# Editing a minibinder against a glyoxalase-like protein

Our target is a glyoxalase-like domain-containing protein from Chloroflexota.

Target sequence: MPIIAKMTLVANNIPAMVTYYNAVLDAGFEPIPGAPDGFHRGQIAGIETLLCPNHIAQVEAKQNRQQFDFIVDDITLTMHTALDTGAQIIEAIREQDGIQTASVYDPDGNSMVFIQKVTSSEEAI

Starting binder: MTKEELKEKIGKMADEYLKDLPEELRKELVKRIKKPSDERIEVLPEEQFEAYLEIKELYLKILGKKKLKKYKEQ

Structure prediction before any mutation:
């Protein structure tokens, strides 16, 4: 059974993307010793992730072609942090069937979704 | 609304939702919220203003309740 060993995320605005992912997803992006300028290493959702400068990868898309939907513990805090670190809202927090969802563009314009499963009966605040 | 109106509304919401906290804690929290918010608003597209306000209000409501509960439990 295959597993994801590592991901590469191509980025244009490296400083903004490092700040955003470190604050929102706790990515821990740090420069890679000995690598070309702009390369960072960290992890997203437990998966080792490289942040690769777009001028090296030469990607000509307005956003990365993959979208990730992240399960988060506190969607309100996640959205608040995302907006203050450079995200733009696609959809505000909505709740349906005990599940809250929201979506944003990251600083480079890549879409992502946040999901929180909420206890909809006696424990909801 | 204008950037200045958005900043003012967020400041008023912070004052309202954090009003029951000890003054020293309230002042610190308002400062920590207002500075990043004002900086973000300066570059935020106008089409994002209403959504930004909505998320800030929800966050402030939750923050105020959480901090007050923690203070009363000490």
């Amino acid at each position: 059974m295959p597993i994801i060993a590592k991901m590469t995320l191509v980025a244009n605005n490296i400083p903004a993307m490092v700040t955003y992912y470190n604050a929102v997803l706790d990515a821990g992006f740090e420069p890679i010793p000995g690598a070309p300028d702009g390369f960072h290493r960290g992890q997203i959702a437990g998966i080792e992730t490289l942040l690769c400068p777009n001028h090296i990868a030469q990607v000509e898309a307005k956003q990365n072609r993959q979208q990730f939907d992240f399960i988060v513990d506190d969607i309100t805090l996640t959205m608040h942090t995302a907006l203050d670190t450079g995200a733009q809202i696609i959809e505000a927090i909505r709740e349906q069937d005990g599940i809250q969802t929201a979506s944003v563009y990251d600083p480079d314009g890549n879409s992502m979704v946040f999901i929180q499963k909420v206890t909809s009966s006696e424990e909801a605040i | 609304m204008t950037k200045e109106e958005l900043k003012e509304k967020i400041g008023k919401m912070a004052d309202e939702y954090l009003k029951d906290l000890p003054e020293e804690l309230r002042k610190e929290l308002v400062k920590r919220i207002k500075k990043p918010s004002d900086e973000r608003i300066e570059v935020l597209p106008e089409e994002q203003f209403e959504a930004y306000l909505e998320i800030k209000e929800l966050y402030l409501k939750i923050l105020g309740k959480k901090k007050l509960k923690k203070y009363k439990e000490q």

Every structure and outcome here comes from a computed model of the interface, not from a measurement.

## Candidate 1: R32E

We begin in the binder's second helix with R32E, reversing the charge of a residue that has no stable contact with the target. The edit is predicted to improve binding, and this becomes the current lead. E32 makes no stable contact either, and the binder's I55 stops touching the target's H80, so the contacts don't explain the gain.

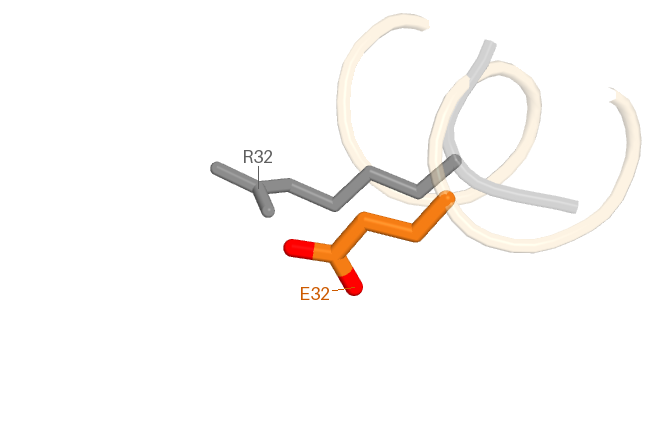
R32E, with no target residue near enough to draw; in the close-ups, the old side chain is gray, the new one orange and target residues blue. Each close-up shows one of several predicted models, with close polar atoms joined by dashes; some don't hold up in repeat predictions, and the text doesn't count them.

## Candidate 2: Y59I

In the binder's third helix, Y59 lies against T76, L77 and H80 of a target helix. Putting isoleucine there is predicted to impair binding severely. The model can no longer place the binder reliably. A short, branched side chain probably cannot cover the surface that the broad ring does.

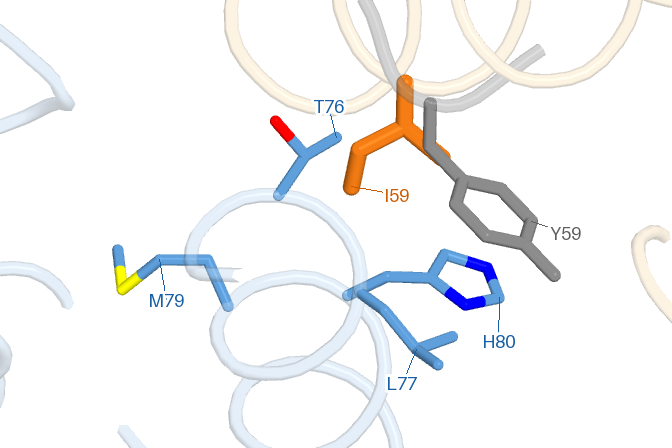
Y59I, with the target's T76, L77, M79 and H80.

## Candidate 3: P36K

Back in the second helix, P36 rests against the target's D84. What if we offer that acid a lysine? Predicted binding is greatly impaired. K36 touches D84 but forms no salt bridge. Elsewhere, the binder's I55 regains the target's H80, while its L58 leaves the target's T76. Perhaps the rigid proline helps set how the binder's helices sit.

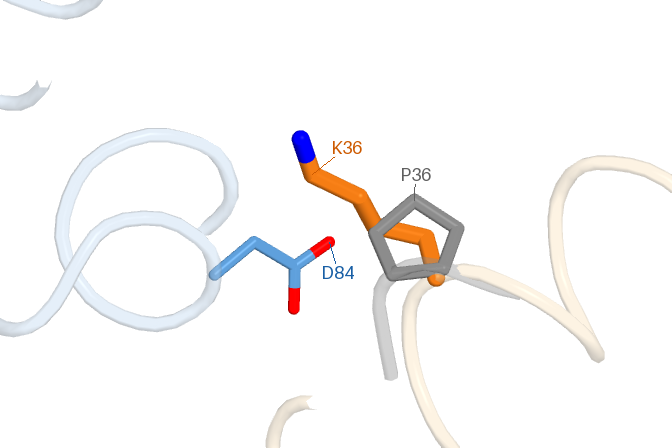
P36K, beside the target's D84.

## Candidate 4: R40Q

R40, also in the second helix, hydrogen-bonds to the backbone of the target's L83, G86 and A87, and presses against L83, D84 and G86. The edit to glutamine is predicted to impair binding sharply. Q40 keeps only the bond and packing with L83. Arginine's long reach and spread of hydrogen-bond donors seem well suited to the backbone where the target's helix runs into a loop.

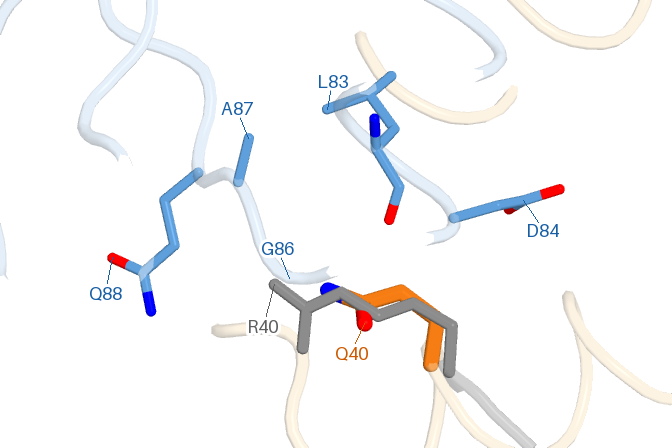
R40Q, with the target's L83, D84, G86, A87 and Q88.

## Candidate 5: E54P

E54, in the third helix, only grazes the target's A92. With proline in its place, the model predicts badly impaired binding. P54 has no lasting target contact, but the likelier problem is the backbone. Proline lacks the amide hydrogen a helix needs, so it may distort the very helix that carries most of the interface.

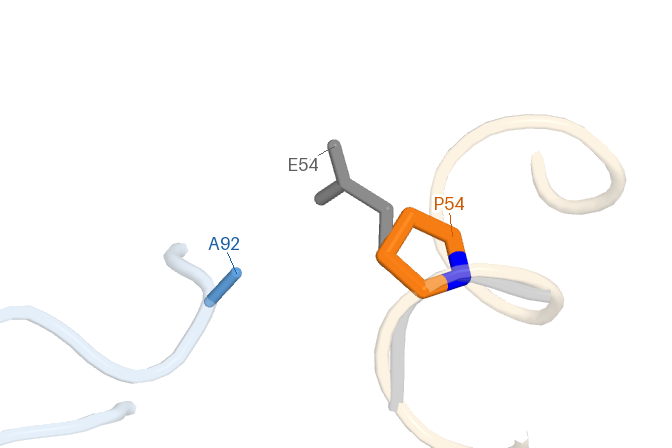
E54P, near the target's A92.

## Candidate 6: L25E

Next we put glutamate in place of L25, a second-helix residue with no regular target contact. Predicted binding is essentially unchanged, so we keep the current lead. E25 also stays clear of the target, and a new contact between the binder's K65 and the target's terminal I125 brings no evident benefit.

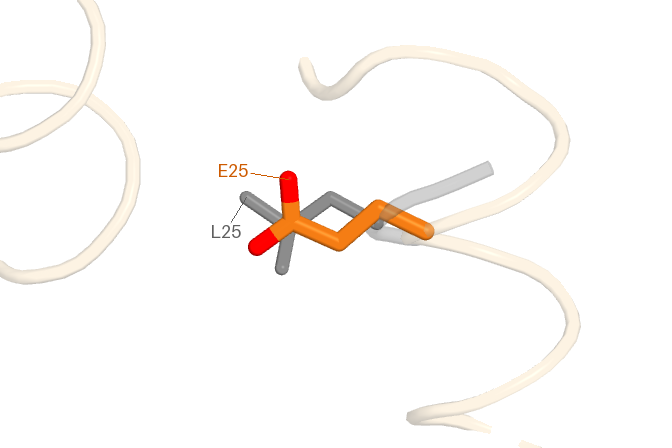
L25E, with no target residue close enough to show.

## Candidate 7: Y52F

Y52, in the third helix, leans on the target's L83 and hydrogen-bonds to its D84. Phenylalanine keeps the ring and removes the hydroxyl. This is predicted to improve binding, and the current lead now carries R32E and Y52F.

F52 still meets L83, the bond to D84 is gone, and the binder's I55 picks up the target's A92. That hydrogen bond may not have repaid the cost of taking a hydroxyl out of water.

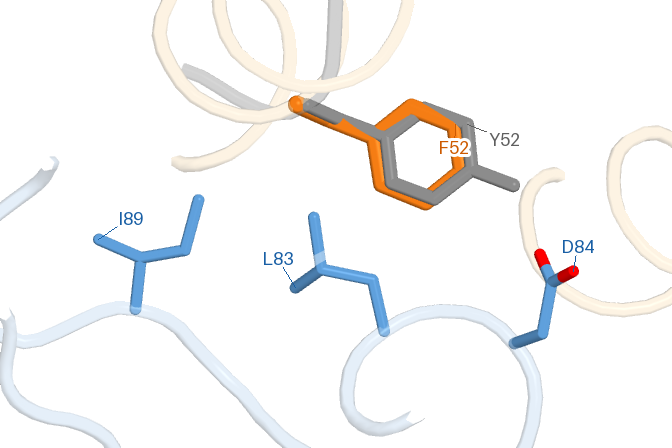
Y52F, with the target's L83, D84 and I89.

## Candidate 8: K56Q

One turn along, K56 packs against the target's H80, hydrogen-bonds to it, and forms a salt bridge with the target's D84. Switching to neutral glutamine is predicted to impair binding heavily. Q56 preserves the hydrogen bond but gives up the packing and the salt bridge. Lysine's charge and long carbon chain probably both matter, though this edit cannot separate them.

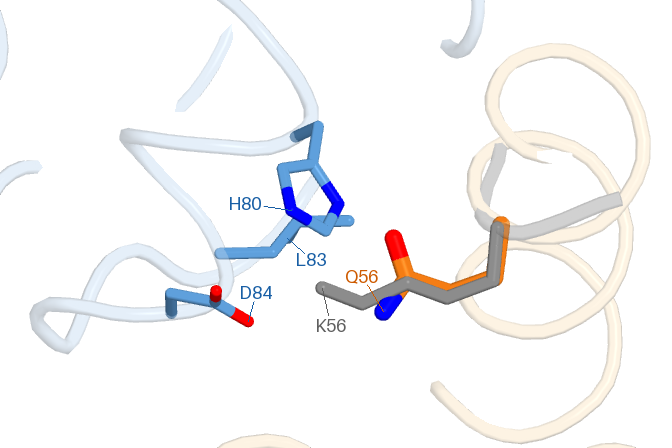
K56Q, with the target's H80, L83 and D84.

## Candidate 9: P36N

We return to the binder's P36, still against the target's D84, and try asparagine. The prediction is greatly impaired binding. N36 only brushes D84, and the binder's L58 again loses the target's T76. Since lysine and asparagine disturb the same contact on another helix, a structural role for proline looks more plausible.

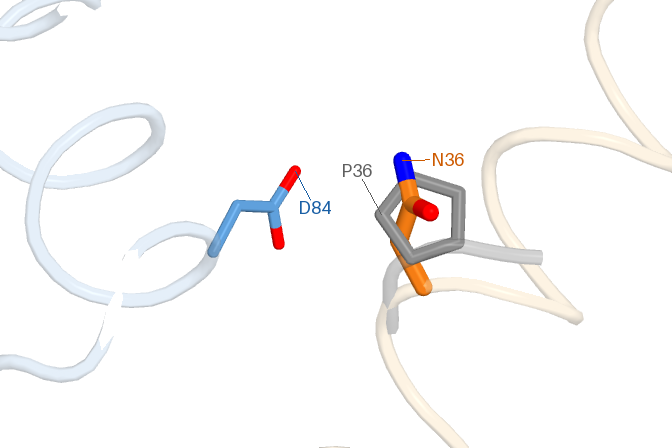
P36N, beside the target's D84.

## Candidate 10: P45A

P45 sits in the loop before the binder's third helix, touching Q88 on a target strand. Alanine here is predicted to impair binding severely, and no dependable arrangement of the complex emerges. Proline may supply both a surface for Q88 and a stiff loop that positions the helix.

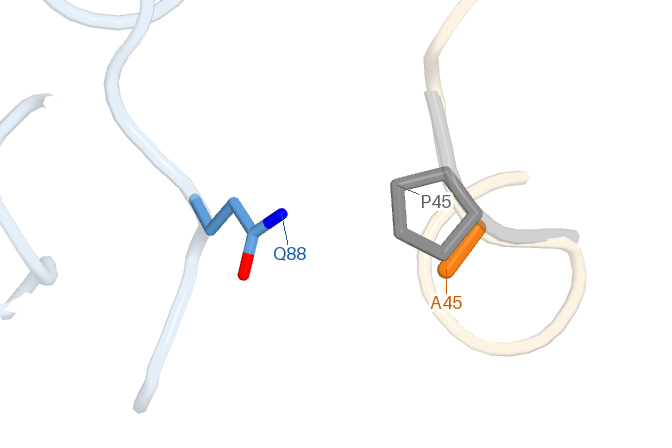
P45A, beside the target's Q88.

## Candidate 11: I55W

I55, in the third helix, nestles among the target's M79, L83, A92 and I93. We enlarge it to tryptophan, and predicted binding is strongly impaired.

W55 keeps M79, L83 and I93, loses A92, and reaches the target's I89 and A102. The binder's K56 also gains a hydrogen bond to the backbone of the target's H80. Those additions don't explain the decline, but the ring may be too bulky to sit comfortably in this hydrophobic patch.

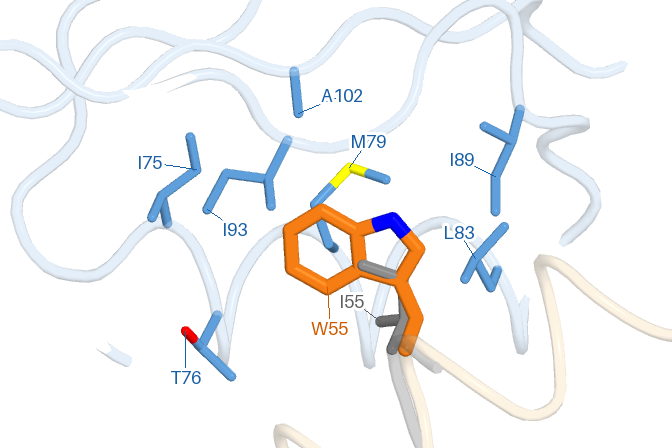
I55W, with the target's I75, T76, M79, L83, I89, I93 and A102.

## Candidate 12: Q48H

Early in the third helix, Q48 lies along the target's Q88 and I89 and hydrogen-bonds to the backbone of I89. Histidine can form hydrogen bonds too, so how does it fare? It is predicted to impair binding drastically, leaving the binder's placement uncertain. Its ring probably cannot reproduce the reach and geometry of glutamine's flexible amide.

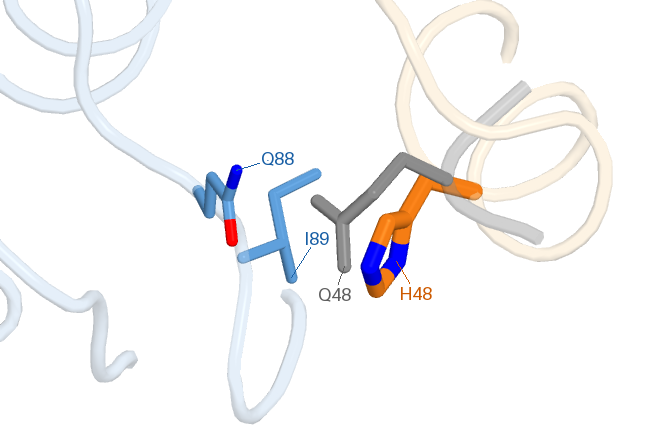
Q48H, with the target's Q88 and I89.

## Candidate 13: E54W

Now we give tryptophan to the binder's E54, which is still just skimming the target's A92. This is predicted to impair binding, though less than proline did. W54 does pack against the target's A92 and I93, so the new contacts don't account for the loss. Both replacements remove a negative charge, which may be useful at this edge.

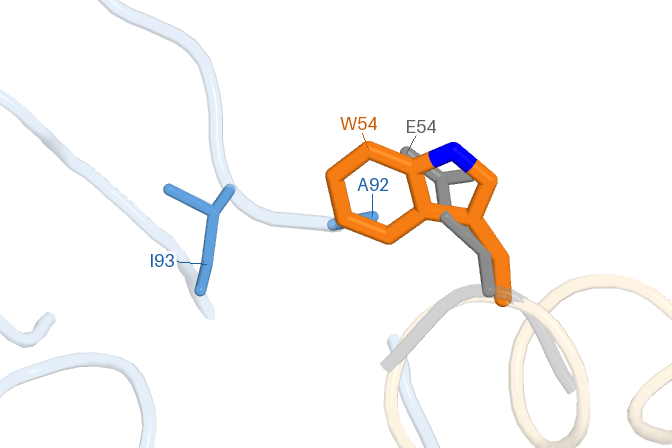
E54W, with the target's A92 and I93.

## Candidate 14: Q48L

At the binder's Q48, which touches the target's Q88 and I89 and bonds to the I89 backbone, we try leucine. The model predicts severely impaired binding and finds no trustworthy docking position. Leucine's side chain cannot hydrogen-bond at all. Together with histidine, it suggests that this strand calls for a precisely placed polar group.

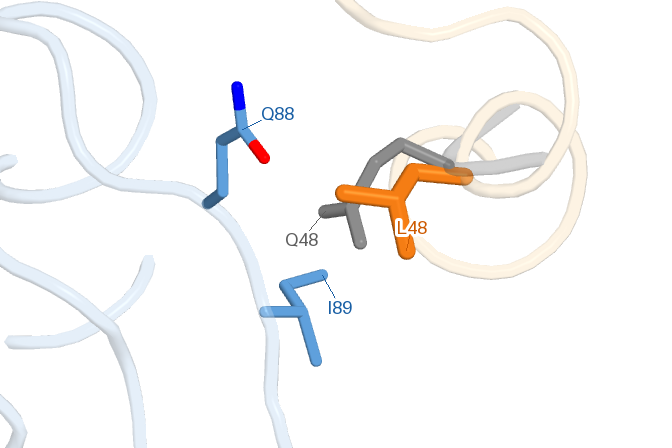
Q48L laid onto the earlier design's pose, with the target's Q88 and I89.

## Candidate 15: R40Y

The binder's R40 still bonds to the backbone of the target's L83, G86 and A87, and packs against L83 and G86. Tyrosine in this position is predicted to impair binding markedly, with no convincing bound arrangement. As with glutamine, the likely shortcoming is that it cannot span those backbone groups the way arginine does.

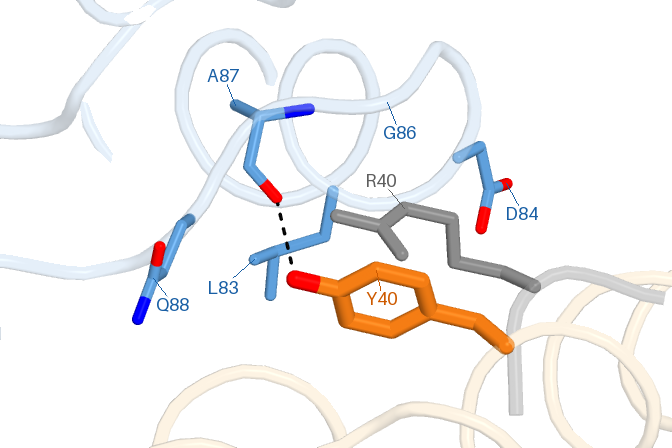
R40Y, with the target's L83, D84, G86, A87 and Q88.

## Candidate 16: F52A

The binder's F52 rests on the target's L83, and we now trim it to alanine. Binding is predicted to improve, giving a current lead with R32E and F52A.

A52 still touches L83, and the binder's L44 and K56 now join it there. Meanwhile, the binder's I55 lets go of L83 and its P36 leaves the target's D84. Removing the ring may let neighboring residues settle around L83. From tyrosine to phenylalanine to alanine, each reduction in size has helped in the model.

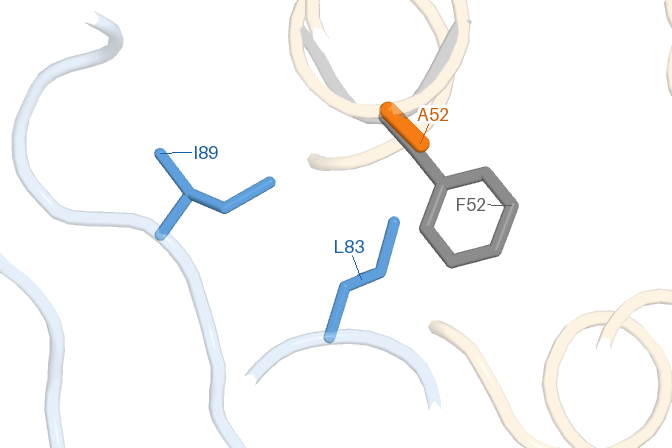
F52A, with the target's L83 and I89.

## Candidate 17: P45A

On this updated lead we repeat P45A, where the binder's loop still meets the target's Q88. It is again predicted to impair binding severely, and the binder's position is again unresolved. The apparent need for this proline holds with either phenylalanine or alanine at position 52.

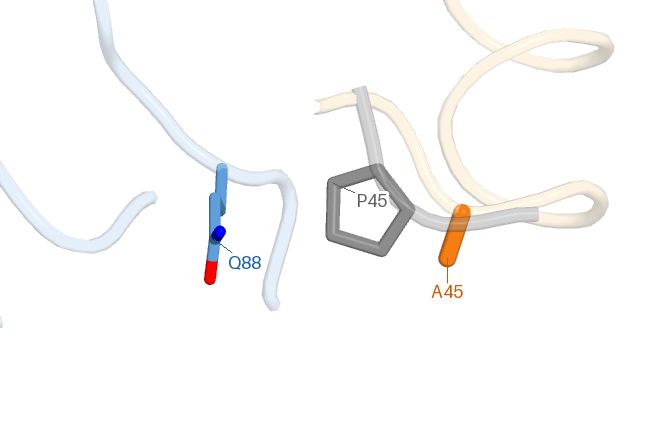
P45A on the updated lead, beside the target's Q88.

## Candidate 18: I55F

The binder's I55 now contacts the target's M79 and I89, and we substitute phenylalanine. Predicted binding is profoundly impaired, and the model yields no reliable complex. Both aromatic replacements have fared badly, which suggests that this patch suits a compact, branched side chain better than a flat ring.

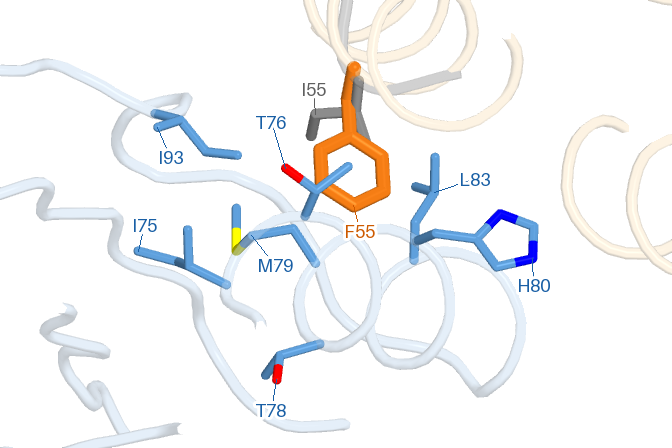
I55F laid onto the earlier design's pose, with the target's I75, T76, T78, M79, H80, L83 and I93.

## Candidate 19: K66N

Farther along the third helix, K66 forms a salt bridge with D74 in a target loop. The edit to asparagine leaves predicted binding about level, and the current lead stays. N66 has no persistent target contact, so the bridge seems to contribute little, perhaps because it sits at the rim, where water competes for both charges.

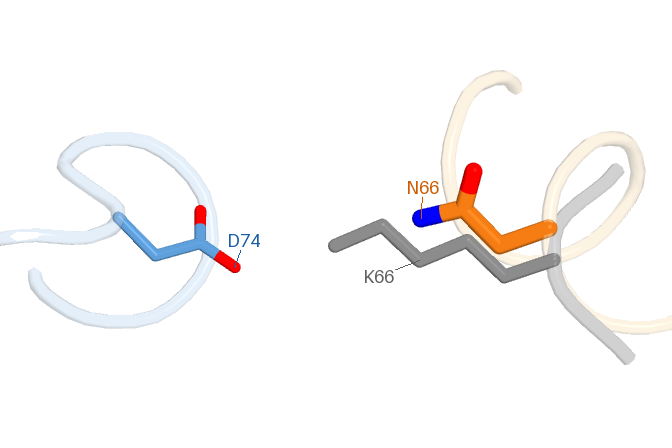
K66N, near the target's D74.

## What this target wants

The best design carries R32E and Y52A, the latter reached by way of phenylalanine. Its interface is modelled with confidence, and its predicted binding is greatly improved over the start.

Final binder: MTKEELKEKIGKMADEYLKDLPEELRKELVKEIKKPSDERIEVLPEEQFEAALEIKELYLKILGKKKLKKYKEQ

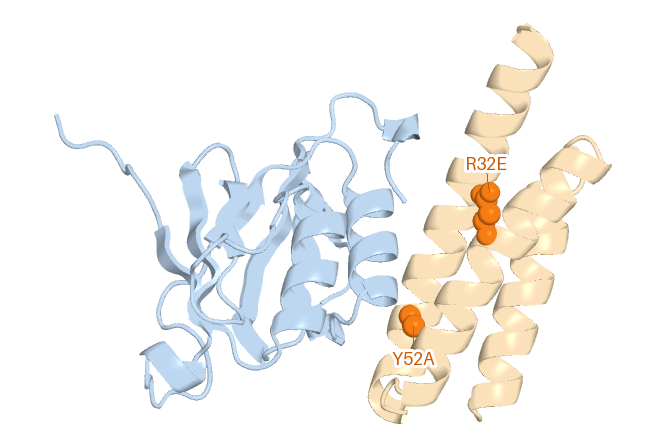
The final complex, with the target pale blue, the binder pale orange and side chains that differ from the start as orange spheres.

The predictions favor polar side chains fitted closely to the target's backbone: arginine at binder position 40 for L83, G86 and A87, and glutamine at 48 for I89. They also favor lysine at 56, engaging the target's H80 and D84.

For packing, they favor tyrosine at binder position 59 across the target's T76, L77 and H80, isoleucine at 55 against M79 and I89, and a small alanine at 52 beside L83. The binder's L44, A51, L58 and I62 add further packing, but were never varied.

The predictions also favor keeping the binder's P36 and P45, probably for shape, and its E54, which in the final model forms a salt bridge with the target's R94. Glutamate is preferred to arginine at binder position 32, for reasons the contacts don't reveal, while the substitutions at 25 and 66 make little difference.

They argue against aromatic bulk at binder positions 52, 54 and 55, and against proline in the middle of the third helix. Above all, they warn against judging an edit by its contacts alone: here, added packing can accompany weaker predicted binding, and a lost hydrogen bond can accompany stronger.